The surface covered by the binder is a largely helical patch, bordered by a loop, on a lysozyme inhibitor LprI N-terminal domain-containing protein from Pacificibacter. All structures and binding effects described here are computed predictions, and none has been measured.

The target sequence, which may be one domain of the protein, is: MKRLVFIGVLALMPSTGFADDAVLPPQEQVETCLMSQAQSGGPSISCINEAQGSCIQFISDAPQAALLCFLDAQKVWTNYIGARMDFVLEKGGDDLAAVAGIEVKFDLLQNKLQCQRMSELTMLRAAPTEQTQITAARCDATANGLVFAKLVAQSENLK

The starting design, an 88-residue minibinder, is: SNVDIKELLKVIGRSIELAGEETGQEALGKEARKTYEEKVEAAKKENGGKISVEEALEILQEVVEENKDNPDLFEALQELFELLSKPN

This is the structural model for those sequences.
């Protein structure tokens, strides 16, 4: 009698609130918001702004924390893009994932360049301030969030 | 002003880990974050589950000093501490 040893992933260690806490909500929560907005004809950026609520709350009272929060949010969006690309590969296959990957790389570069141009234009009009840095960091994070939103929308049929 | 200390502690912990990634010291950054989080939890236990912003920054400074032997990570962590210690 052979027993199938199903070694489940039972190595989920209890995490402290800091070890598991990202500055953004879990990826599935953001995806749920994006799907709901798509169904209601609402804008995807409202889901990105909602997800970044933890960072936004610091802008007035703890601007250095806001800056750091948006820098981290930018990274977290990149991780969510990576995880969604893995889903696209798994459900959509190599050809679809290759095309989507090219699109993501192009969008990330284009968005970074656009945020840099807007920051430079702002500095031509006024001396840079702490809020100028925060605005630039928020632009970069939001742009990555919108790349994630576009990827989710383009792959929604793979559920 | 009412800074949400729970969210600030998250920002600090994530920023320590990011400093490790940006300096090519990912493993050391993760260890530094773990040390920071353990010290925060120990401080909370001594203070009835609460911690102030000043106590969190003192803990961050301790973690910075514990990493002096890694110059790249130390410098990034020192910059993090100095940024967060600026007056608002």
């Amino acid at each position: 009698m052979k027993r199938l040893v199903f070694i489940g992933v039972l190595a989920l260690m209890p995490s402290t609130g800091f070890a598991d806490d990202a500055v953004l909500p879990p990826q599935e929560q953001v995806e749920t918001c994006l799907m709901s907005q798509a169904q209601s004809g609402g804008p995807s950026i409202s889901c990105i702004n909602e997800a970044q609520g933890s960072c936004i709350q610091f802008i007035s009272d703890a601007p250095q924390a806001a800056l750091l929060c948006f820098l981290d949010a930018q990274k977290v969006w990149t991780n969510y893009i990576g995880a969604r690309m893995d889903f696209v590969l798994e459900k959509g296959g190599d050809d679809l994932a290759a095309v989507a990957g090219i699109e993501v790389k192009f969008d990330l570069l284009q968005n970074k360049l656009q945020c840099q141009r807007m920051s430079e234009l702002t500095m031509l009009r006024a001396a840079p301030t702490e809020q100028t840095q925060i605005t630039a960091a928020r632009c970069d994070a939001t742009a990555n969030g919108l790349v994630f939103a576009k990827l989710v929308a383009q792959s929604e049929n793979l559920k | 002003s009412n800074v949400d200390i729970k969210e600030l502690l998250k920002v600090i912990g994530r920023s320590i880990e990011l400093a490790g990634e940006e300096t090519g010291q990912e493993a050391l950054g993760k260890e530094a974050r773990k040390t920071y989080e353990e010290k925060v939890e120990a401080a909370k236990k001594e203070n009835g589950g609460k911690i102030s912003v000043e106590e969190a920054l003192e803990i961050l400074q301790e973690v910075v000093e514990e990493n002096k032997d890694n110059p790249d990570l130390f410098e990034a962590l020192q910059e993090l501490f100095e940024l967060l210690s600026k007056p608002n």

On the target, Phe58, Leu68 and Cys69 form a nonpolar stretch, with Asp21, Asp72 and Lys75 providing charges nearby. The binder meets this surface mainly with its first and fourth helices. Each round mutates the best design so far, called the reference, and is judged against it. Mutated positions always belong to the binder.

Round 1 introduces p.Val3Ala/p.Leu84Ser/p.Lys86Arg. Val3 rests on the target's Phe58 and Leu84 on its Leu68, while Lys86 only grazes its Gln64. The variant is expected to be a much weaker binder, and the starting design remains the reference. No reliable bound structure emerges. Shrinking two nonpolar side chains plausibly uncovers the target's hydrophobic stretch, although the mutations cannot be judged separately.

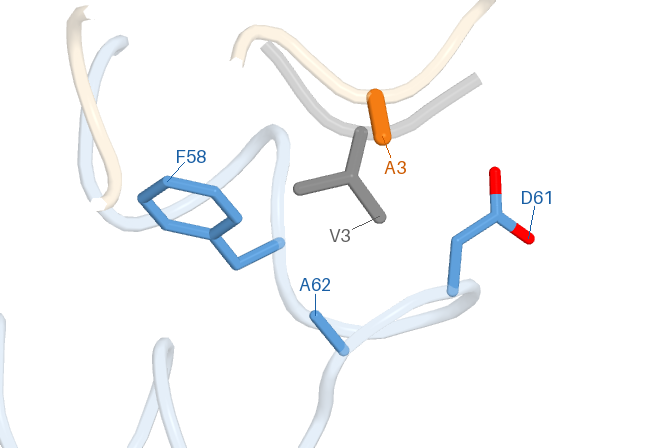
Binder mutation p.Val3Ala, overlaid on the reference pose near target Phe58, Asp61 and Ala62, with the old side chain gray, the new one orange and target residues blue. The close-ups each come from a single predicted structure, whose polar contacts are dashed; some don't hold up in repeat predictions, and the text doesn't count them.

In round 2, p.Ser1Gly/p.Glu37Asp/p.Leu84Arg changes a serine that brushes the target's Asp61, a glutamate with no lasting contact, and the leucine lying on target Leu68. A much weaker binder is predicted, with no well-defined placement on the target. Arg84 is the likeliest cause, since it puts a charge where two leucines met.

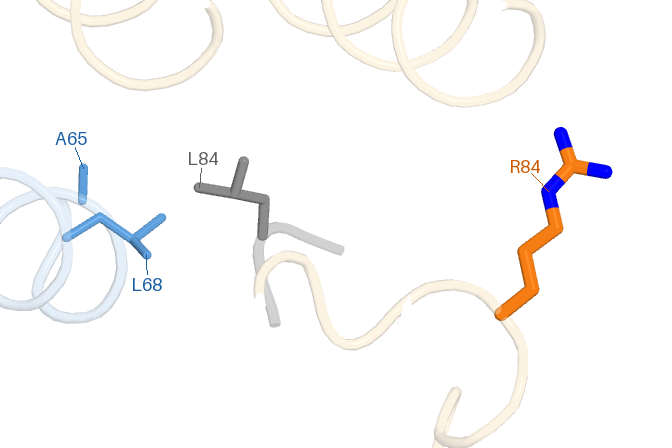
Binder p.Leu84Arg, overlaid on the reference pose beside target Ala65 and Leu68.

Round 3 tests p.Glu21Arg/p.Arg33Lys/p.Leu83Phe. The binder's Glu21 forms a salt bridge with target Lys75, Arg33 lightly touches target Asp21, and Leu83 sits against target Gln64 and Leu68. This design is expected to bind more weakly, and its position is uncertain. Charge reversal at position 21 could turn attraction into repulsion, and a rigid ring at position 83 may fit poorly.

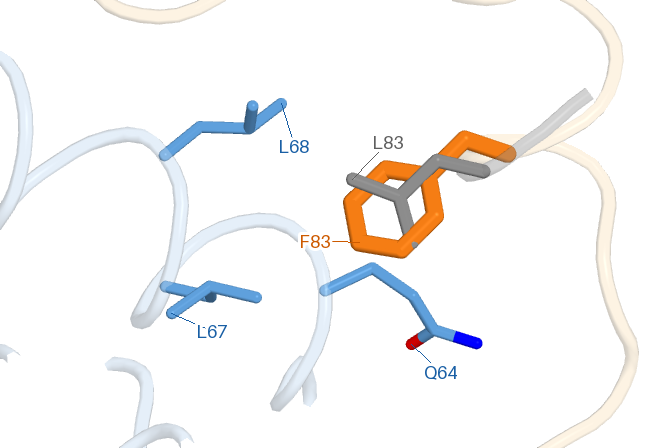
Binder p.Leu83Phe with target Gln64, Leu67 and Leu68.

The single mutation of round 4, p.Leu8Ile, alters a first-helix residue that leans on the target's Phe58. The prediction is a weaker binder, without a dependable pose. Leucine and isoleucine are equal in size, so shape probably matters here: isoleucine branches closer to the backbone and may meet the aromatic ring less well.

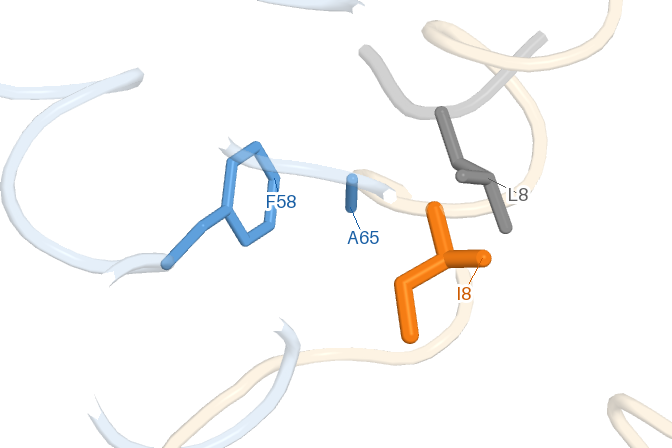
Binder p.Leu8Ile with target Phe58 and Ala65.

Round 5 makes p.Lys45Glu in the second helix, where the lysine has no steady contact with the target. Binding is expected to stay about the same, and the reference is retained. The glutamate also lies clear of the target, which presumably explains why reversing this charge matters so little.

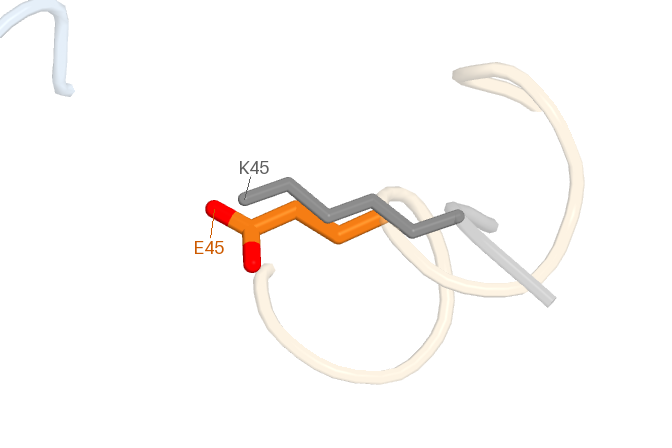
Binder p.Lys45Glu, with no target residue close enough to be drawn.

Round 6 combines p.Glu7Met/p.Glu37Phe/p.Leu84Thr. Glu7 hydrogen-bonds to the target's Ser54 and lies against its Phe58, Glu37 makes no regular contact, and Leu84 covers its Leu68. The result is expected to be a far weaker binder, for which no trustworthy complex is obtained. Any of the mutations could contribute, but this is another loss that accompanies the removal of Leu84, here for a smaller, more polar residue.

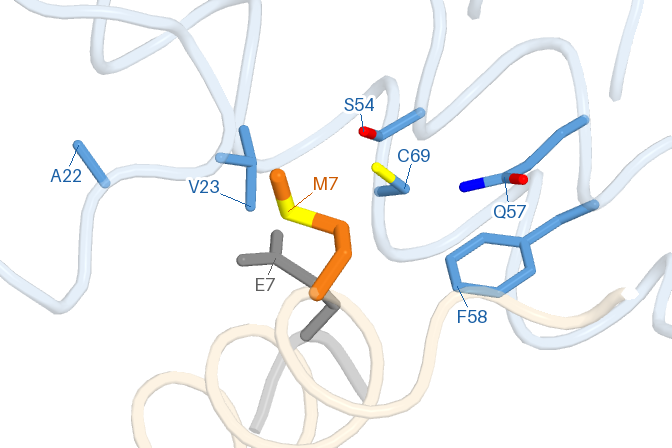
Binder p.Glu7Met among target Val23, Ser54, Gln57 and Phe58.

In round 7, p.Val11Ile/p.Gly13Ala modifies the first helix. Val11 nestles among the target's Phe58, Leu68 and Cys69, whereas Gly13 has no stable partner. The pair is expected to give a stronger binder and becomes the reference. Ile11 keeps the same neighbours, and Ala13 remains off the interface. Elsewhere, binder Asp4 now meets target Gln57, Lys10 hydrogen-bonds to the backbone of target Ala22, and Arg14 gains a salt bridge to target Asp21. The extra carbon of isoleucine may fill the hydrophobic site better, while alanine, which favors helices more than glycine does, may steady the helix.

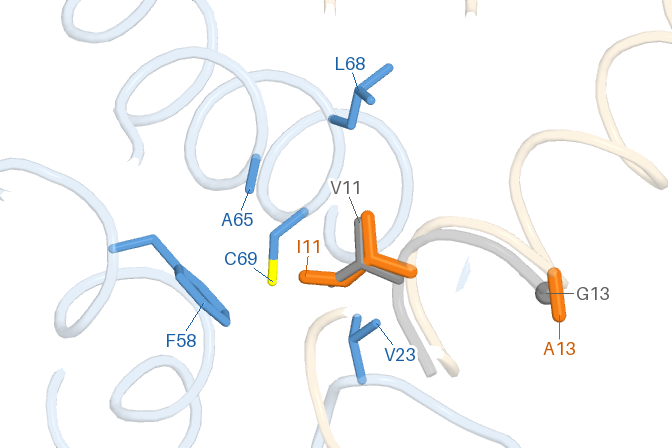
Binder p.Val11Ile/p.Gly13Ala with target Val23, Phe58, Leu68 and Cys69.

Round 8 applies p.Arg14Val/p.Pro87Leu/p.Asn88Met. Arg14 bridges the target's Asp21 and Asp72 and touches its Phe18 and Ala22. Pro87 skims target Gln64, and Asn88 rests on target Pro63 while hydrogen-bonding to the backbone of target Asp61. Predicted binding is much weaker, and the placement is unresolved. Valine cannot pair with the aspartates and methionine lacks the amide of asparagine, so polar anchors are probably lost in both regions.

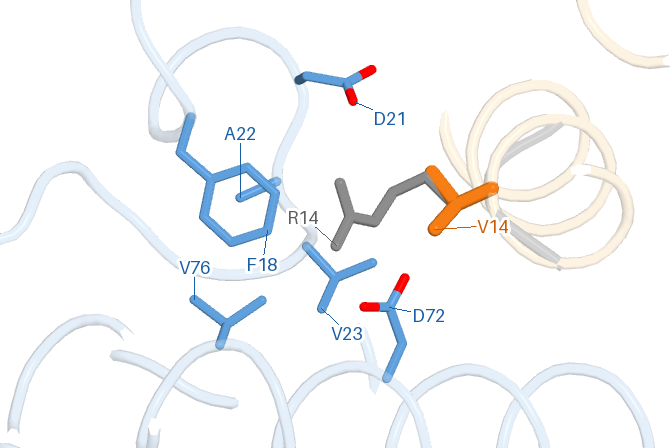
Binder p.Arg14Val, overlaid on the reference pose near target Asp21, Ala22 and Asp72.

Round 9 brings p.Asp4Glu/p.Arg14Tyr/p.Leu18Phe. Asp4 contacts the target's Gln57, Arg14 pairs with its two aspartates, and Leu18 lies along its Asp72 and Lys75. A far weaker binder is expected here too, with no convincing pose. Tyrosine offers bulk but no positive charge, so this result and the previous one both suggest a need for arginine, though neither isolates it.

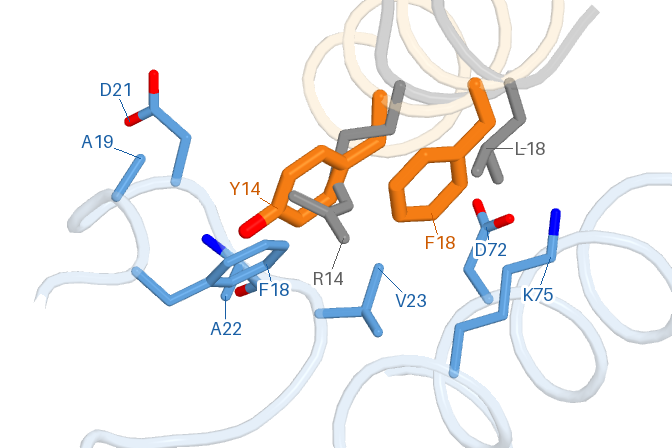
Binder p.Arg14Tyr/p.Leu18Phe with target Asp21, Asp72 and Lys75.

The mutations of round 10 are p.Val3Asn/p.Glu7Pro/p.Leu80Lys. In the reference, Val3 and Glu7 both touch the target's Phe58, and Leu80 presses on its Leu68. The design is expected to be a much weaker binder and finds no clear position. Proline may distort the first helix, while asparagine and lysine bring polar groups to nonpolar contacts.

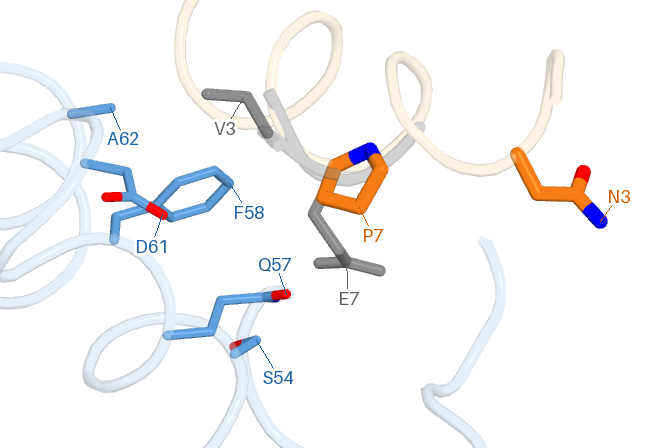
Binder p.Glu7Pro and p.Val3Asn near target Ser54, Phe58 and Asp61.

Round 11 examines p.Ser15Asp/p.Leu83His/p.Lys86Tyr. Ser15 just reaches the target's Leu68, Leu83 contacts its Gln64 and Leu68, and Lys86 grazes its Gln64 and Glu130. Modelled binding becomes much weaker, and the complex is poorly defined. A carboxylate and a polar ring are probably both poor neighbours for that target leucine.

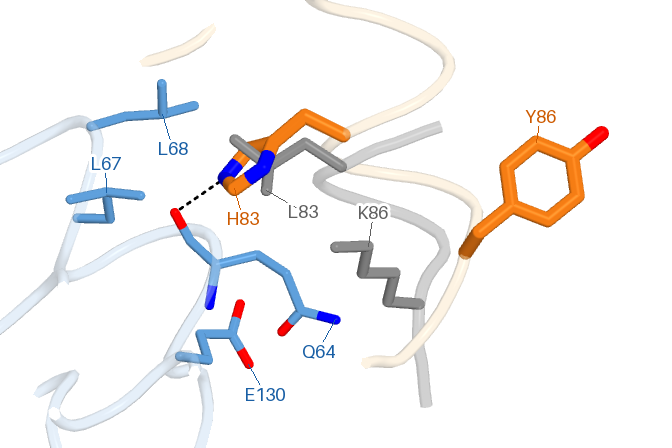
Binder p.Leu83His/p.Lys86Tyr with target Gln64, Leu68 and Glu130.

Round 12 makes only p.Leu83Tyr, replacing the leucine that sits on target Gln64 and Leu68. This alone is expected to produce a much weaker binder, again lacking a reliable pose. Together with the phenylalanine and histidine variants, it suggests that this site suits an aliphatic side chain better than a flat ring.

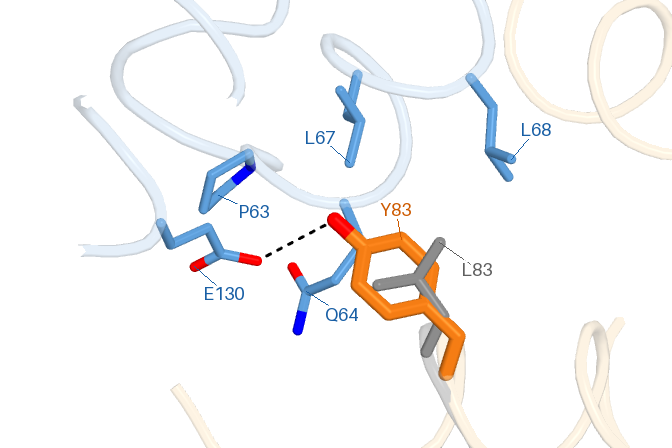
Binder p.Leu83Tyr with target Gln64, Leu67, Leu68 and Glu130.

In round 13, p.Ile11Val/p.Lys86Thr/p.Pro87Arg restores valine against the target's Phe58, Leu68 and Cys69 and changes two tail residues that brush its Gln64, with Lys86 also near its Glu130. The variant is expected to be a weaker binder. Val11 retains its partners and Thr86 still grazes Gln64, but Arg87 makes no steady contact. Binder Lys10 loses its hydrogen bond to target Ala22, and Arg14 loses both its contact with that alanine and its salt bridge to target Asp21. Those polar bonds arrived with Ile11 and leave despite the retained Ala13, which points toward isoleucine as their support, although the tail mutations cloud the comparison.

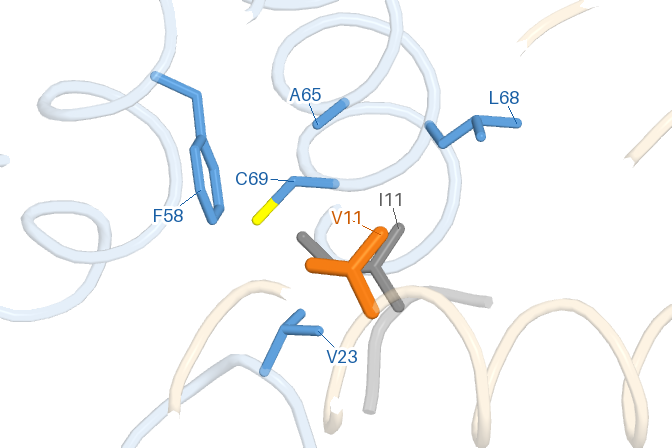
Binder p.Ile11Val with target Phe58, Leu68 and Cys69.

Round 14 introduces p.Val3Ile/p.Leu18Met/p.Lys86Leu. Val3 lies on the target's Phe58, Leu18 on its Asp72 and Lys75, and Lys86 at the edge of its Gln64 and Glu130. A stronger binder is predicted, and all three mutations enter the reference. Ile3 now rests on target Asp61, Met18 keeps the partners of leucine, and Leu86 lightly touches Gln64. Binder Glu7 gains contact with target Ser54, while Arg14 leaves target Ala22. These small shifts do not clearly explain the gain or assign it to one mutation.

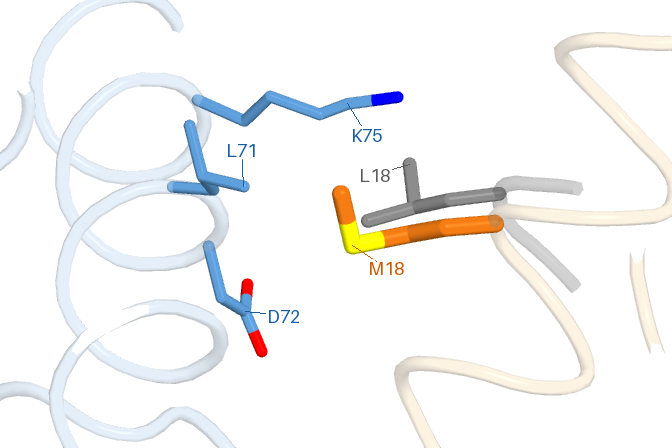
Binder p.Leu18Met with target Leu71, Asp72 and Lys75.

Round 15 tests p.Leu83Tyr in this new background, where Leu83 still meets target Gln64 and Leu68. It is expected to be a far weaker binder. This time a pose is available: Tyr83 keeps those contacts, reaches target Leu67 and hydrogen-bonds to target Glu130, and the backbone of binder Leu86 bonds to Gln64. However, binder Arg14 loses its salt bridge to target Asp21 and approaches target Lys75, while binder Glu37 nears Asp21. The ring may shift the binder enough to bring like charges together, outweighing the local gains.

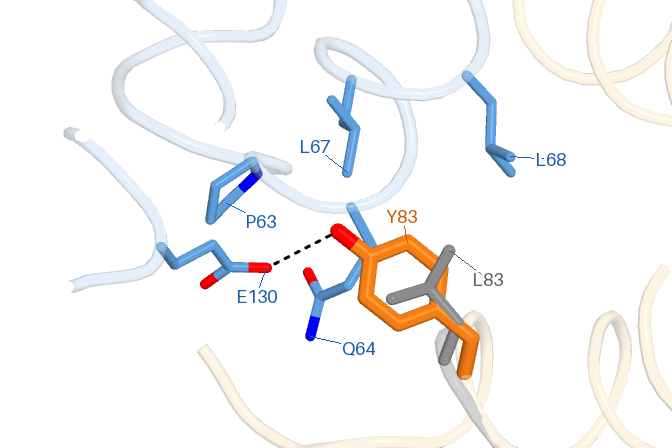
Binder p.Leu83Tyr with target Gln64, Leu67, Leu68 and Glu130.

Round 16 pairs p.Glu17Tyr/p.Leu84Val. Glu17 has no persistent contact, and Leu84 lies against the target's Leu68. Much weaker binding is predicted, and the binder cannot be placed with confidence. Valine is nonpolar but shorter, so position 84 appears to need the reach of leucine as well as its hydrophobicity, although Tyr17 may contribute.

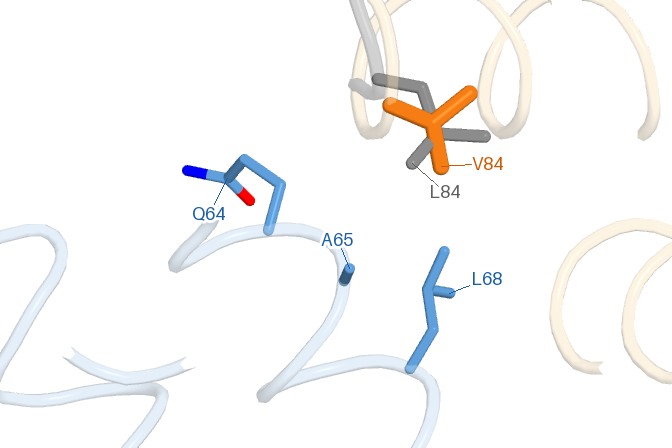
Binder p.Leu84Val, overlaid on the reference pose near target Gln64, Ala65 and Leu68.

Round 17 makes p.Glu7Met by itself, at a glutamate resting on the target's Ser54 and Phe58. The variant is expected to be a much stronger binder and takes over as the reference. Met7 preserves both contacts and adds target Val23. A flexible, uncharged chain probably suits the space between valine and phenylalanine better than a carboxylate does. The loss in round 6 therefore more likely came from the accompanying mutations, although the background also differed.

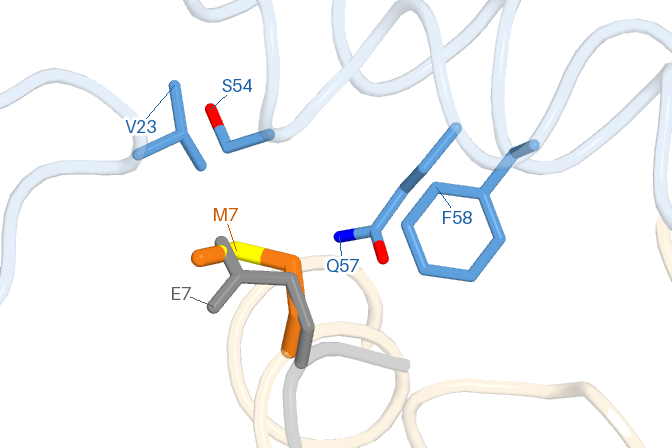
Binder p.Glu7Met with target Val23, Ser54, Gln57 and Phe58.

Round 18 applies p.Met7Ala/p.Gln25Asn. Met7 spans the target's Val23, Ser54 and Phe58, while Gln25 lies in a loop without steady contact. The expected result is a much weaker binder, so the reference stands. Ala7 touches only Phe58, and Asn25 stays away from the target. Binder Met18 picks up target Lys75, and Asn88 slips off target Pro63. Alanine is probably too short to fill the space that methionine occupies.

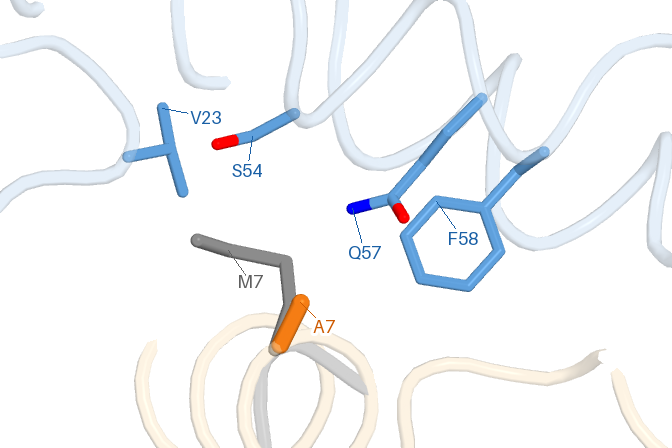
Binder p.Met7Ala with target Val23, Ser54, Gln57 and Phe58.

The best design overall is that of round 17, carrying p.Val3Ile/p.Glu7Met/p.Val11Ile/p.Gly13Ala/p.Leu18Met/p.Lys86Leu. Its interface is modelled with confidence, and it is expected to be a much stronger binder than the starting design.

Its sequence is: SNIDIKMLLKIIARSIEMAGEETGQEALGKEARKTYEEKVEAAKKENGGKISVEEALEILQEVVEENKDNPDLFEALQELFELLSLPN

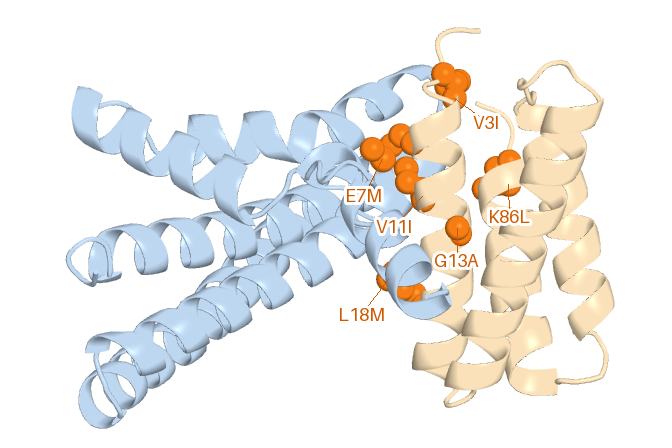
The final complex, with the target pale blue, the binder pale orange and side chains that differ from the start as orange spheres.

For this target, the predictions favor a closely fitted, nonaromatic hydrophobic face on the binder. On the first helix, that means a long nonpolar residue such as methionine at position 7, reaching target Val23 and Phe58, leucine at position 8, and probably isoleucine at position 11, over target Phe58, Leu68 and Cys69. On the fourth helix, leucines at positions 80, 83 and 84 gather around target Leu68. The evidence is most direct for positions 7, 8 and 83, each tested alone.

Around this core, the predictions favor complementary polar groups: binder Arg14 between target Asp21 and Asp72, Glu21 opposite target Lys75, Arg33 beside target Asp21, and Lys10 and Asn88 bonding to the target's backbone. Ile3, Ala13, Met18 and Leu86 accompany predicted gains but are never tested individually. The changes to avoid are rings at position 83, shorter or polar residues at position 84, charges beside target Leu68, proline or alanine at position 7, and loss of the charge at position 14.